User: This site on the E3 SUMO-protein ligase PIAS1 from the obscura subgroup poses a mixed problem. Greasy side chains (isoleucines, a methionine, a leucine, a tryptophan, a phenylalanine) sit beside histidines, an aspartate and a lysine, and the loops expose backbone that wants hydrogen-bonding partners. A binder has to cover the grease without burying unpaired charge. The binder here is a nanobody, and both chains are numbered sequentially from their first residue.
Target: MTNQGGVTFGFISDQHPIINDMVNSIKKMVAAHSVQKCFLVNNTFAARPDVPNIMVSLNCPVNERKIKVPCRGLACTHFLCFDAAAYLVKSLCENRWTCPLCHKWTPFHELCIDGYFLHVLQSGLLEQLDFEIKVHRNGAWSVPGREYQSISYISA
Starting nanobody: EVQLVESGGGLVQPGGSLRLSCAASDYTGTPLVAGWYRQAPGKGREFVAAIQRNGDAFYADSVKGRFTISRDNSKNTVYLQMNSLRAEDTAVYYCAAILSVDDDYDYWGQGTQVTVSS

Predicted complex (target, then binder):
């Protein structure tokens, strides 16, 4: 079994087929990227009223690689995501299910796909070495240094 | 060497029940995750259910509410209780486990046939 098994997200590791199927189980809950992300953008910019955009990493804090399947807990209030497979492997090995970003209890059944990051990663606007984006106050995103070619709006 | 051996398959009528067992030989730890897959003739492998080392279980939507996975650590055995069986549950059922995240593959059994027919 390989990661080229052709699933919808295309980034799922095939090293462990059971891990892949656990990730597929999470995919049935994709957080709406327009409504929920608007809430997260508003909270982020409320804390920083003097900036027009923020830089957001596309790298997973667990394995320090670009996220393949963007995942978060239902209770998470941060903008950043982690990779689903990386989180599952770490959590199983350590028998500890805490979000690597906010440290909240984040068990398997409370994981969901982040619809905003999913849209970004599937946009076709990222190049191999694009590891971060700018997120603007209106919820649009762009790639630093290529804003004209990459500016994208995610509608409800 | 570690071997997974399934048992408990058979022929059953629709609405009936079966209990599958998966015993692990030469292994004394608790797998990171263990579970069940099935494959009907002419179809691909389908995930059925898995149980994590901490006891949390997860299920395919097609079996949720009808199947229950459990584990007896004193016997190194994982069970699949299958209730309210339907014709579409007919398949060879395989036990699978991850013992270490550093391995390149899961451990698999050879399968046990479940046939649901009137």
């Amino acid at each position: 079994m390989t990661n080229q098994g052709g699933v919808t997200f295309g980034f799922i590791s095939d090293q462990h087929p059971i891990i892949n199927d656990m990730v597929n189980s999470i995919k049935k809950m994709v957080a709406a990227h327009s409504v929920q992300k608007c809430f997260l953008v508003n909270n982020t910019f409320a804390a920083r009223p003097d900036v027009p955009n923020i830089m957001v990493s596309l790298n997973c804090p667990v394995n320090e690689r670009k996220i393949k399947v963007p995942c978060r807990g239902l209770a998470c209030t941060h903008f950043l995501c982690f990779d689903a497979a990386a989180y599952l492997v770490k959590s199983l090995c350590e028998n500890r299910w805490t979000c690597p970003l906010c440290h909240k209890w984040t068990p398997f059944h409370e994981l969901c796909i982040d619809g905003y990051f999913l849209h970004v990663l599937q946009s076709g606007l990222l190049e191999q070495l694009d590891f971060e984006i700018k997120v603007h106050r209106n919820g649009a995103w762009s790639v630093p240094g290529r804003e004209y070619q990459s500016i994208s709006y995610i509608s409800a | 060497e570690v071997q997974l051996v399934e048992s408990g398959g058979g022929l059953v009528q629709p609405g009936g029940s079966l209990r599958l067992s998966c015993a692990a030989s030469d292994y004394t730890g608790t797998p990171l995750v263990a579970g069940w897959y099935r494959q009907a003739p002419g179809k691909g492998r389908e995930f059925v259910a898995a149980i994590q080392r901490n006891g949390d279980a997860f299920y395919a939507d097609s079996v949720k509410g009808r199947f229950t996975i459990s584990r007896d650590n004193s016997k190194n055995t994982v069970y699949l209780q299958m209730n309210s069986l339907r014709a579409e549950d007919t398949a060879v059922y395989y036990c699978a486990a991850i013992l270490s995240v550093d391995d390149d593959y899961d451990y698999w059994g050879q399968g046990t046939q479940v046939t649901v027919s009137s």
How far can the answers be trusted?

Expert: As a computer model's opinion only. The structures and the verdicts are both predicted, and no laboratory has measured any of them. Each variant is compared with the running best, which at first is the starting nanobody.

User: Take Asp56Gly + Asp103Tyr, in CDR2 and CDR3. After both changes, how well does this binder bind?

Expert: Probably much less well than before. In the starting design, binder Asp103 makes a backbone hydrogen bond to target His16, while Asp56 has no steady contact. In the variant, neither new residue settles into a position the model trusts, so the contacts can't say which change does the harm. The start remains the running best.

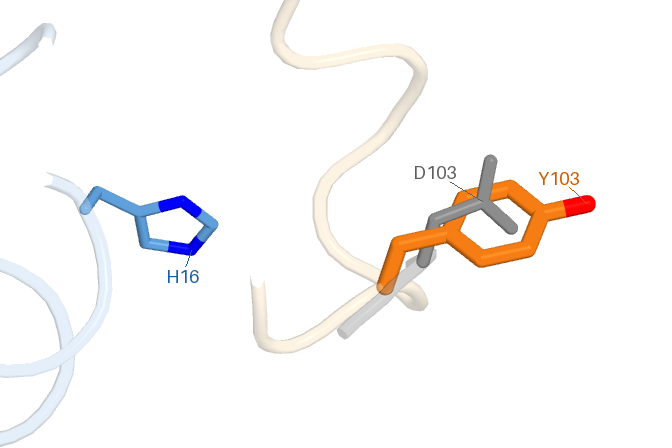
Close-up of Asp103Tyr near target His16, with the old side chain in gray, the new one in orange and the target in blue. Each close-up shows one of several predicted models, with close polar atoms joined by dashes; only those that persist from model to model count as bonds in the text.

User: Does Gln52Ile + Val101Pro, again in CDR2 and CDR3, improve complementarity at the interface?

Expert: Yes, predicted binding improves by a large margin, and both changes carry forward in a new running best. Gln52 packs on target Met22, Leu92 and Trp97; Ile52 packs on Met22, Trp97 and Phe108. Val101 packs on Val89 and Cys93; Pro101 keeps Cys93 and gains a backbone-to-backbone hydrogen bond with Ile12. Elsewhere, binder Arg53 now packs on Asn95. A greasy isoleucine plausibly suits this patch better than a polar amide, but the two changes share the credit.

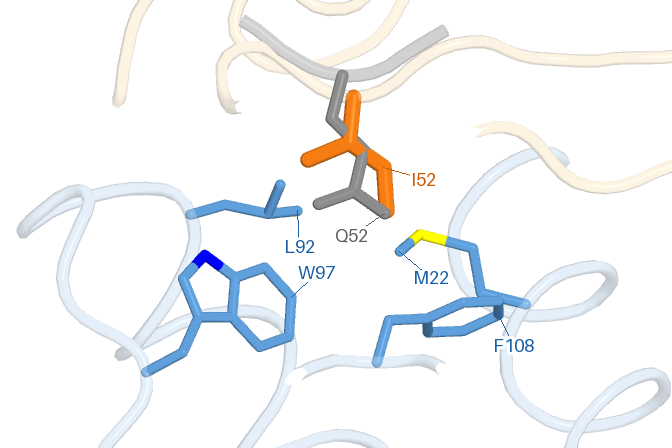
Close-up of Gln52Ile with target Met22, Leu92, Trp97 and Phe108.

User: Now Leu32Gly + Phe58Leu, in CDR1 and CDR2. Is this a stronger binder than the running best, or a weaker one?

Expert: A weaker one, by prediction. Leu32 packs on target Leu92, and Gly32 hardly reaches it. Leu58 does keep Phe58's contacts with Met22 and Phe108, and adds Ser25. Two hydrogen bonds disappear elsewhere: Arg53's to the backbone of Leu92, and the one from Asp106's backbone to His16. Losing the greasy side chain at 32 is a likely cause, though the changes aren't separated. The running best stands.

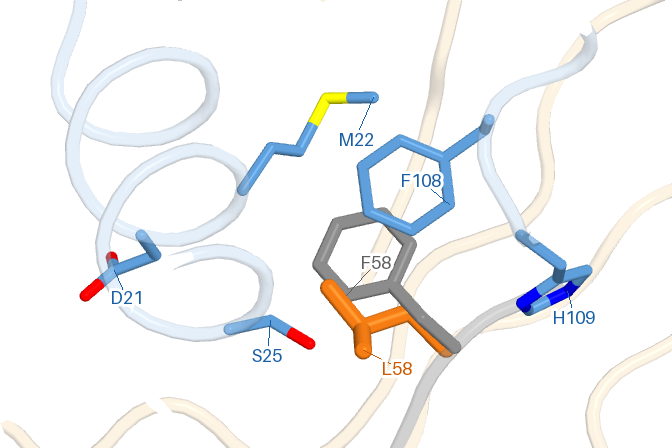
Close-up of Phe58Leu with target Asp21, Met22, Ser25, Phe108 and His109.

User: Does Asp56Ser + Ser100Pro, in CDR2 and CDR3, undermine what the running best already does well?

Expert: Yes, the model expects it to undermine it badly, so neither change is kept. Asp56 now packs on target His109, and the smaller, uncharged Ser56 only grazes it. Pro100 packs on Phe11, where Ser100 had just a slight touch on Ile12. Meanwhile Asp106 loses its backbone hydrogen bond to His16 and its packing on His16 and Ile18. Serine may simply be a poorer partner for His109, but which change disturbs Asp106 is unclear.

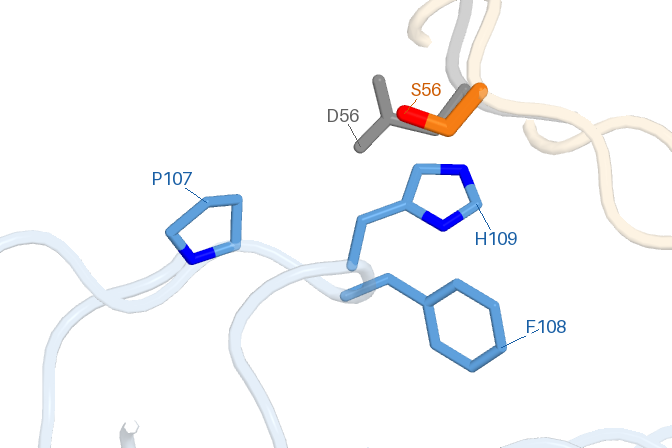
Close-up of Asp56Ser with target Pro107, Phe108 and His109.

User: Ile98 is in CDR3. After Ile98Lys, how well does this binder bind?

Expert: Probably far less well than before. Ile98 packs on target Ile12, His16, Ile18 and Ile19, a largely greasy neighborhood. Lys98 finds no position the model trusts. A positive charge is likely a poor substitute for grease among three isoleucines. Ile98 stays in the running best.

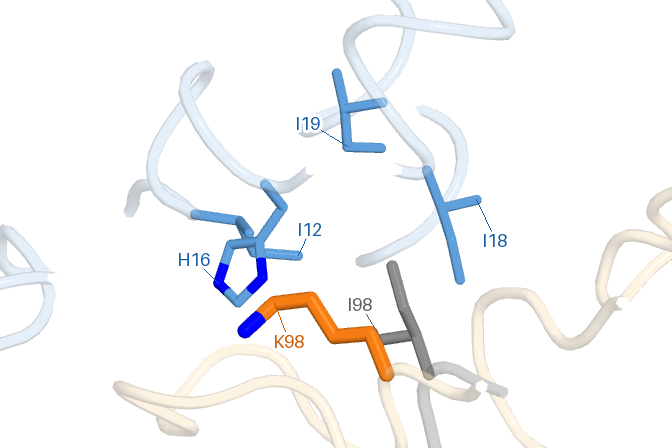
Close-up of Ile98Lys with target Ile12, His16, Ile18 and Ile19.

User: Does Arg53Gly + Asp106Thr, in CDR2 and CDR3, improve complementarity with the target?

Expert: No, predicted binding worsens, and the running best is unchanged. Arg53's side chain hydrogen-bonds to the backbone of target Leu92 and packs on Asn95; Gly53, with no side chain, holds nothing steadily. Asp106 has two hydrogen bonds to His16, one from its backbone, and packs on His16 and Ile18. Thr106 keeps one hydrogen bond and the His16 packing, but loses Ile18. Either change could contribute.

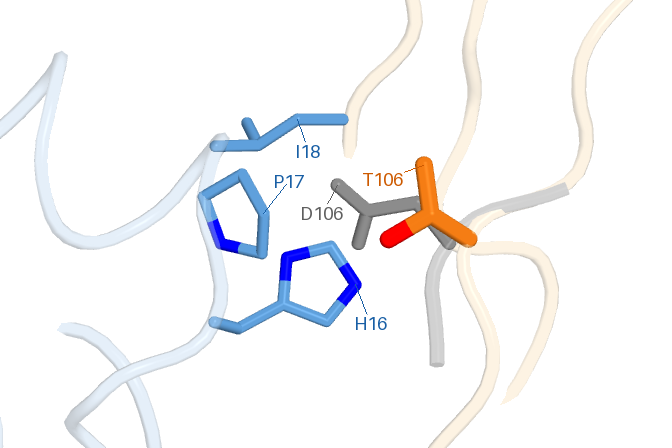
Close-up of Asp106Thr with target His16, Pro17 and Ile18.

User: What about Asp106Phe alone: a stronger binder than the running best, or a weaker one?

Expert: A much weaker one, according to the model. Phe106 still packs on target His16 and Ile18, but both of Asp106's hydrogen bonds to His16 are gone. So are Tyr37's bond to the backbone of Pro17 and Arg53's to that of Leu92. Aromatic bulk apparently doesn't make up for the lost polar, charged group. Asp106 stays.

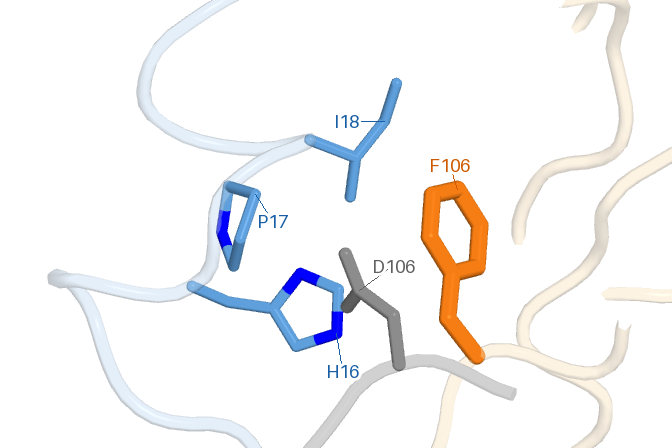
Close-up of Asp106Phe with target His16, Pro17 and Ile18.

User: Does Tyr59Leu + Ala97Ser, in CDR2 and CDR3, undermine the running best?

Expert: Yes, the prediction is plainly worse, and neither change is adopted. Yet little happens at the edited positions. Tyr59 only brushes target Lys28 and Leu59 loses even that, while Ser97 touches Ile18 as lightly as Ala97 did. Asp106 also loses its backbone hydrogen bond to His16. These contacts don't convincingly explain the result.

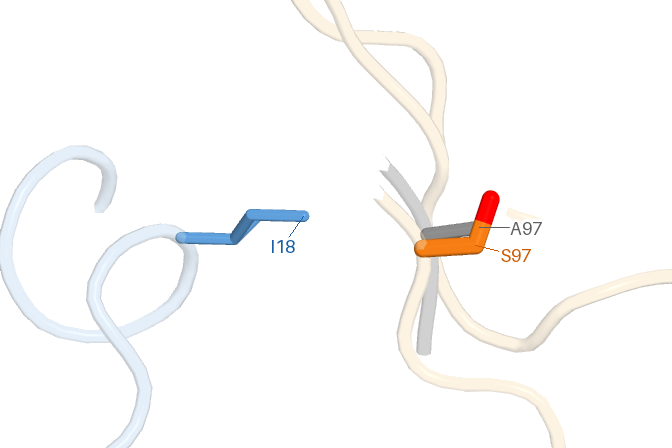
Close-up of Ala97Ser with target Ile18.

User: After Ala57His + Ala96Trp, in CDR2 and CDR3, how well does this binder bind?

Expert: Probably less well than before. Ala57 makes a backbone hydrogen bond to target His109; His57 loses it and merely grazes Phe108. Trp96 packs on Ile18, which Ala96 hardly touched, but the whole pose shifts. Asp56 gains a hydrogen bond to the backbone of Phe108, while Tyr37 loses its hold on Pro17, Ile18 and Asp21. Two much larger side chains may be forcing that shift. The running best keeps both alanines.

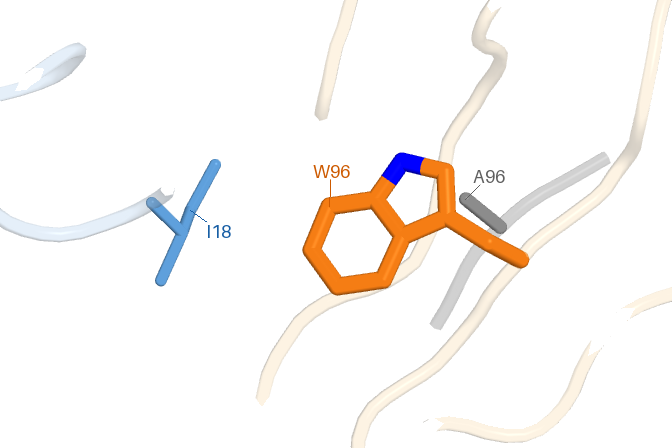
Close-up of Ala96Trp with target Ile18.

User: Back to position 98. Does Ile98Pro improve complementarity?

Expert: No, binding is predicted to worsen greatly. Pro98 still packs on target Ile12 and His16 but gives up Ile18 and Ile19. The pose shifts, and Asp106 loses both hydrogen bonds to His16. Leu32 picks up Phe11 and Ile12, which evidently doesn't compensate. Proline is smaller than isoleucine and probably covers less of the greasy surface. Ile98 remains.

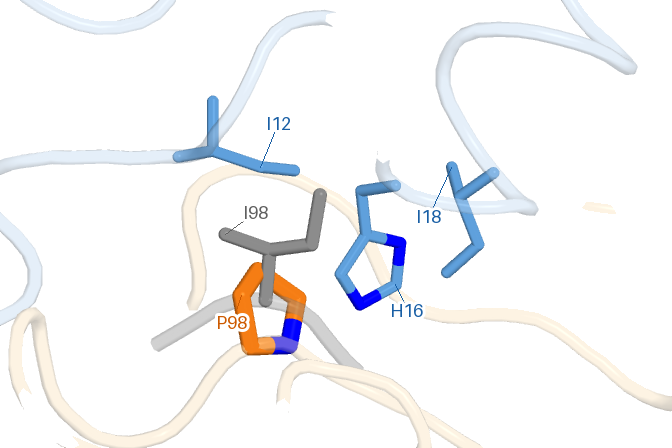
Close-up of Ile98Pro with target Ile12, His16 and Ile18, the old binder laid onto the new pose.

User: Now Asp103Tyr by itself, on the running best. Stronger, or weaker?

Expert: A stronger binder, by prediction, and a plain gain, so Tyr103 joins Ile52 and Pro101 in the running best. The contacts don't explain it well. Asp103's backbone hydrogen bond to target His16 disappears, Tyr103 only skims Phe11 and Ile12, and Asp106 loses its own backbone bond to His16. Perhaps an aromatic ring suits that greasy edge better than a charge. The same change failed alongside Asp56Gly, but on a different background, so blaming the glycine is only a suspicion.

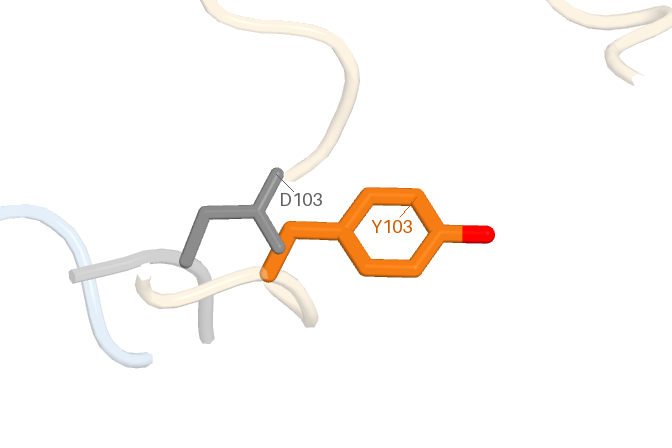
Close-up of Asp103Tyr, with no target residue close enough to be drawn.

User: With Tyr103 in place, does Ile98Pro undermine the running best?

Expert: Yes, severely, in the model's view. This time Pro98 keeps only target Ile12, losing His16, Ile18 and Ile19. The pose shifts again: Leu32 leaves Leu92, Tyr37 leaves Ile18 and Pro101 leaves Cys93. Too little greasy surface at 98 remains the likeliest reason. Ile98 stays once more.

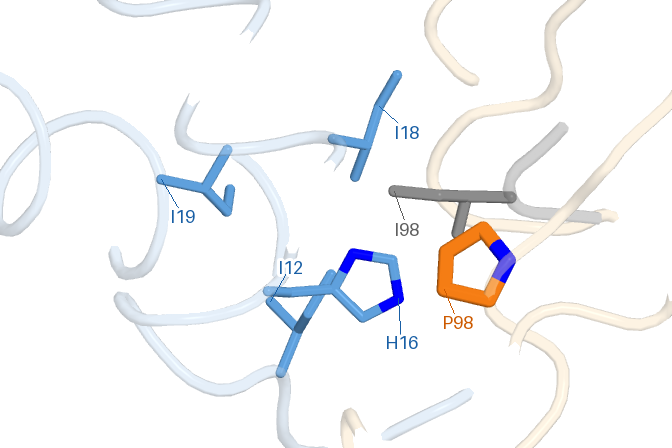
Close-up of Ile98Pro with target Ile12, His16, Ile18 and Ile19.

User: After Arg53Lys, in CDR2, how well does this binder bind?

Expert: Probably about as well as before, so the running best keeps Arg53. The arginine hydrogen-bonds to the backbone of target Leu92 and packs on Asn95, whereas Lys53 just brushes Asn95. The contacts alone would suggest a loss; keeping the positive charge may be what offsets it.

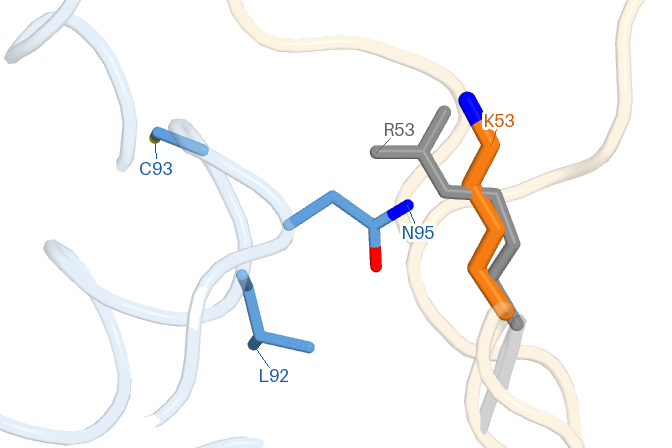
Close-up of Arg53Lys with target Leu92, Cys93 and Asn95.

User: Does Leu32Arg + Arg53Leu, in CDR1 and CDR2, improve complementarity?

Expert: No, predicted binding worsens, and neither change is kept. Leu32 packs on target Leu92 and Cys93; Arg32 hydrogen-bonds to the backbone of both and packs on Leu92 and Asn95. Leu53 still packs on Asn95 but can't replace Arg53's hydrogen bond to Leu92. The pose shifts, and Ile98 loses Ile12. Several contacts are gained, so the tally doesn't account for the loss; grease at 32 and charge at 53 may simply suit their surroundings better.

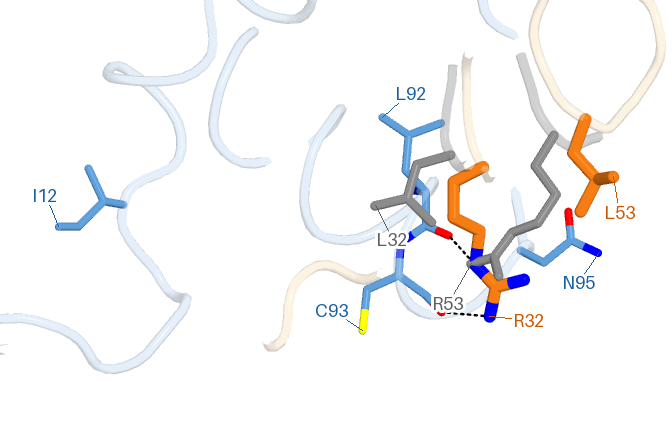
Close-up of Leu32Arg and Arg53Leu with target Ile12, Leu92, Cys93 and Asn95.

User: And Ala96Met + Asp104Tyr, both in CDR3: stronger or weaker than the running best?

Expert: A much weaker one, the model predicts. Both new side chains gain contacts, Met96 on target Ile18 and Tyr104 on Phe11, where Ala96 and Asp104 made only slight ones. But the pose shifts: Arg53 loses Asn95, Ala57 loses its backbone hydrogen bond to His109, and Ile98 loses Ile18. The added bulk may be displacing better-placed neighbors, though which residue is responsible is unknown.

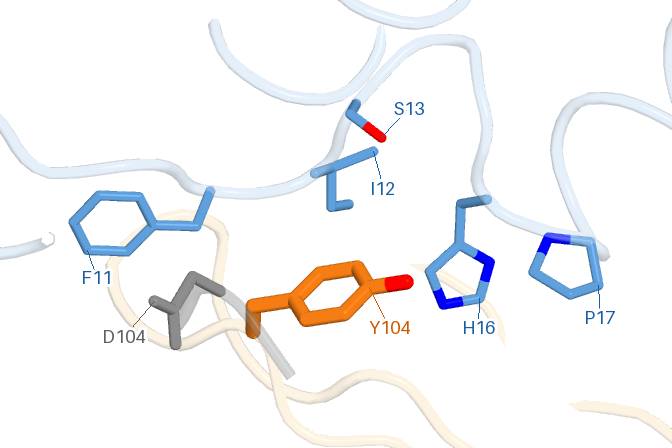
Close-up of Asp104Tyr with target Phe11, Ile12, Ser13, His16 and Pro17.

User: So which design comes out on top, and what does it carry?

Expert: The best is the variant with Gln52Ile, Val101Pro and Asp103Tyr, predicted to bind far better than the start.
Final nanobody: EVQLVESGGGLVQPGGSLRLSCAASDYTGTPLVAGWYRQAPGKGREFVAAIIRNGDAFYADSVKGRFTISRDNSKNTVYLQMNSLRAEDTAVYYCAAILSPDYDYDYWGQGTQVTVSS

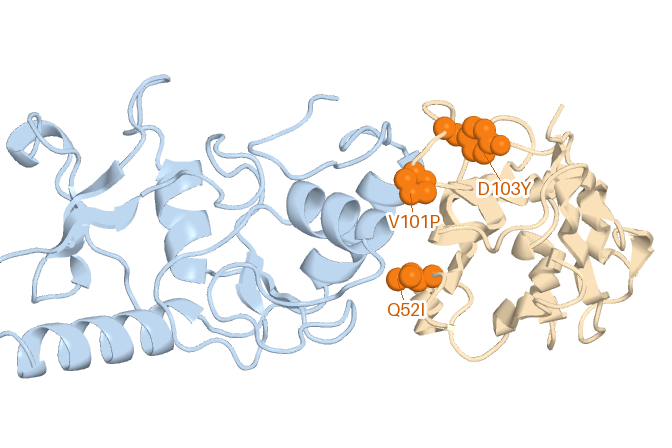
The whole final complex, target in pale blue and binder in pale orange, with the side chains that differ from the start as orange spheres.

User: What does this target want from a binder?

Expert: The predictions favor grease at the center and selective polarity around it. Position 98 is the clearest case: isoleucine covers target Ile12, His16, Ile18 and Ile19, and both lysine and proline cost a great deal. Isoleucine at 52, against Met22, Trp97 and Phe108, and proline at 101, beside Cys93, look favorable, though they were only tested together. Leucine at 32 seems to suit Leu92 and Cys93, with the same caution, since its replacements always came with another change.

Around that core, position 106 favors aspartate near His16; phenylalanine alone is clearly worse, and threonine loses in company. Position 53 tolerates arginine or lysine, while glycine and leucine appear only in losing pairs. Aspartate at 56, near His109, is probably worth keeping. Tyrosine at 103 helps on the improved background, for reasons the contacts leave open.

What to avoid is charge or lost bulk at 98, and probably large side chains at 57 and 96, where small residues go with a steadier pose. New contacts are no guarantee either: several variants gain them and still lose, often when the whole pose moves.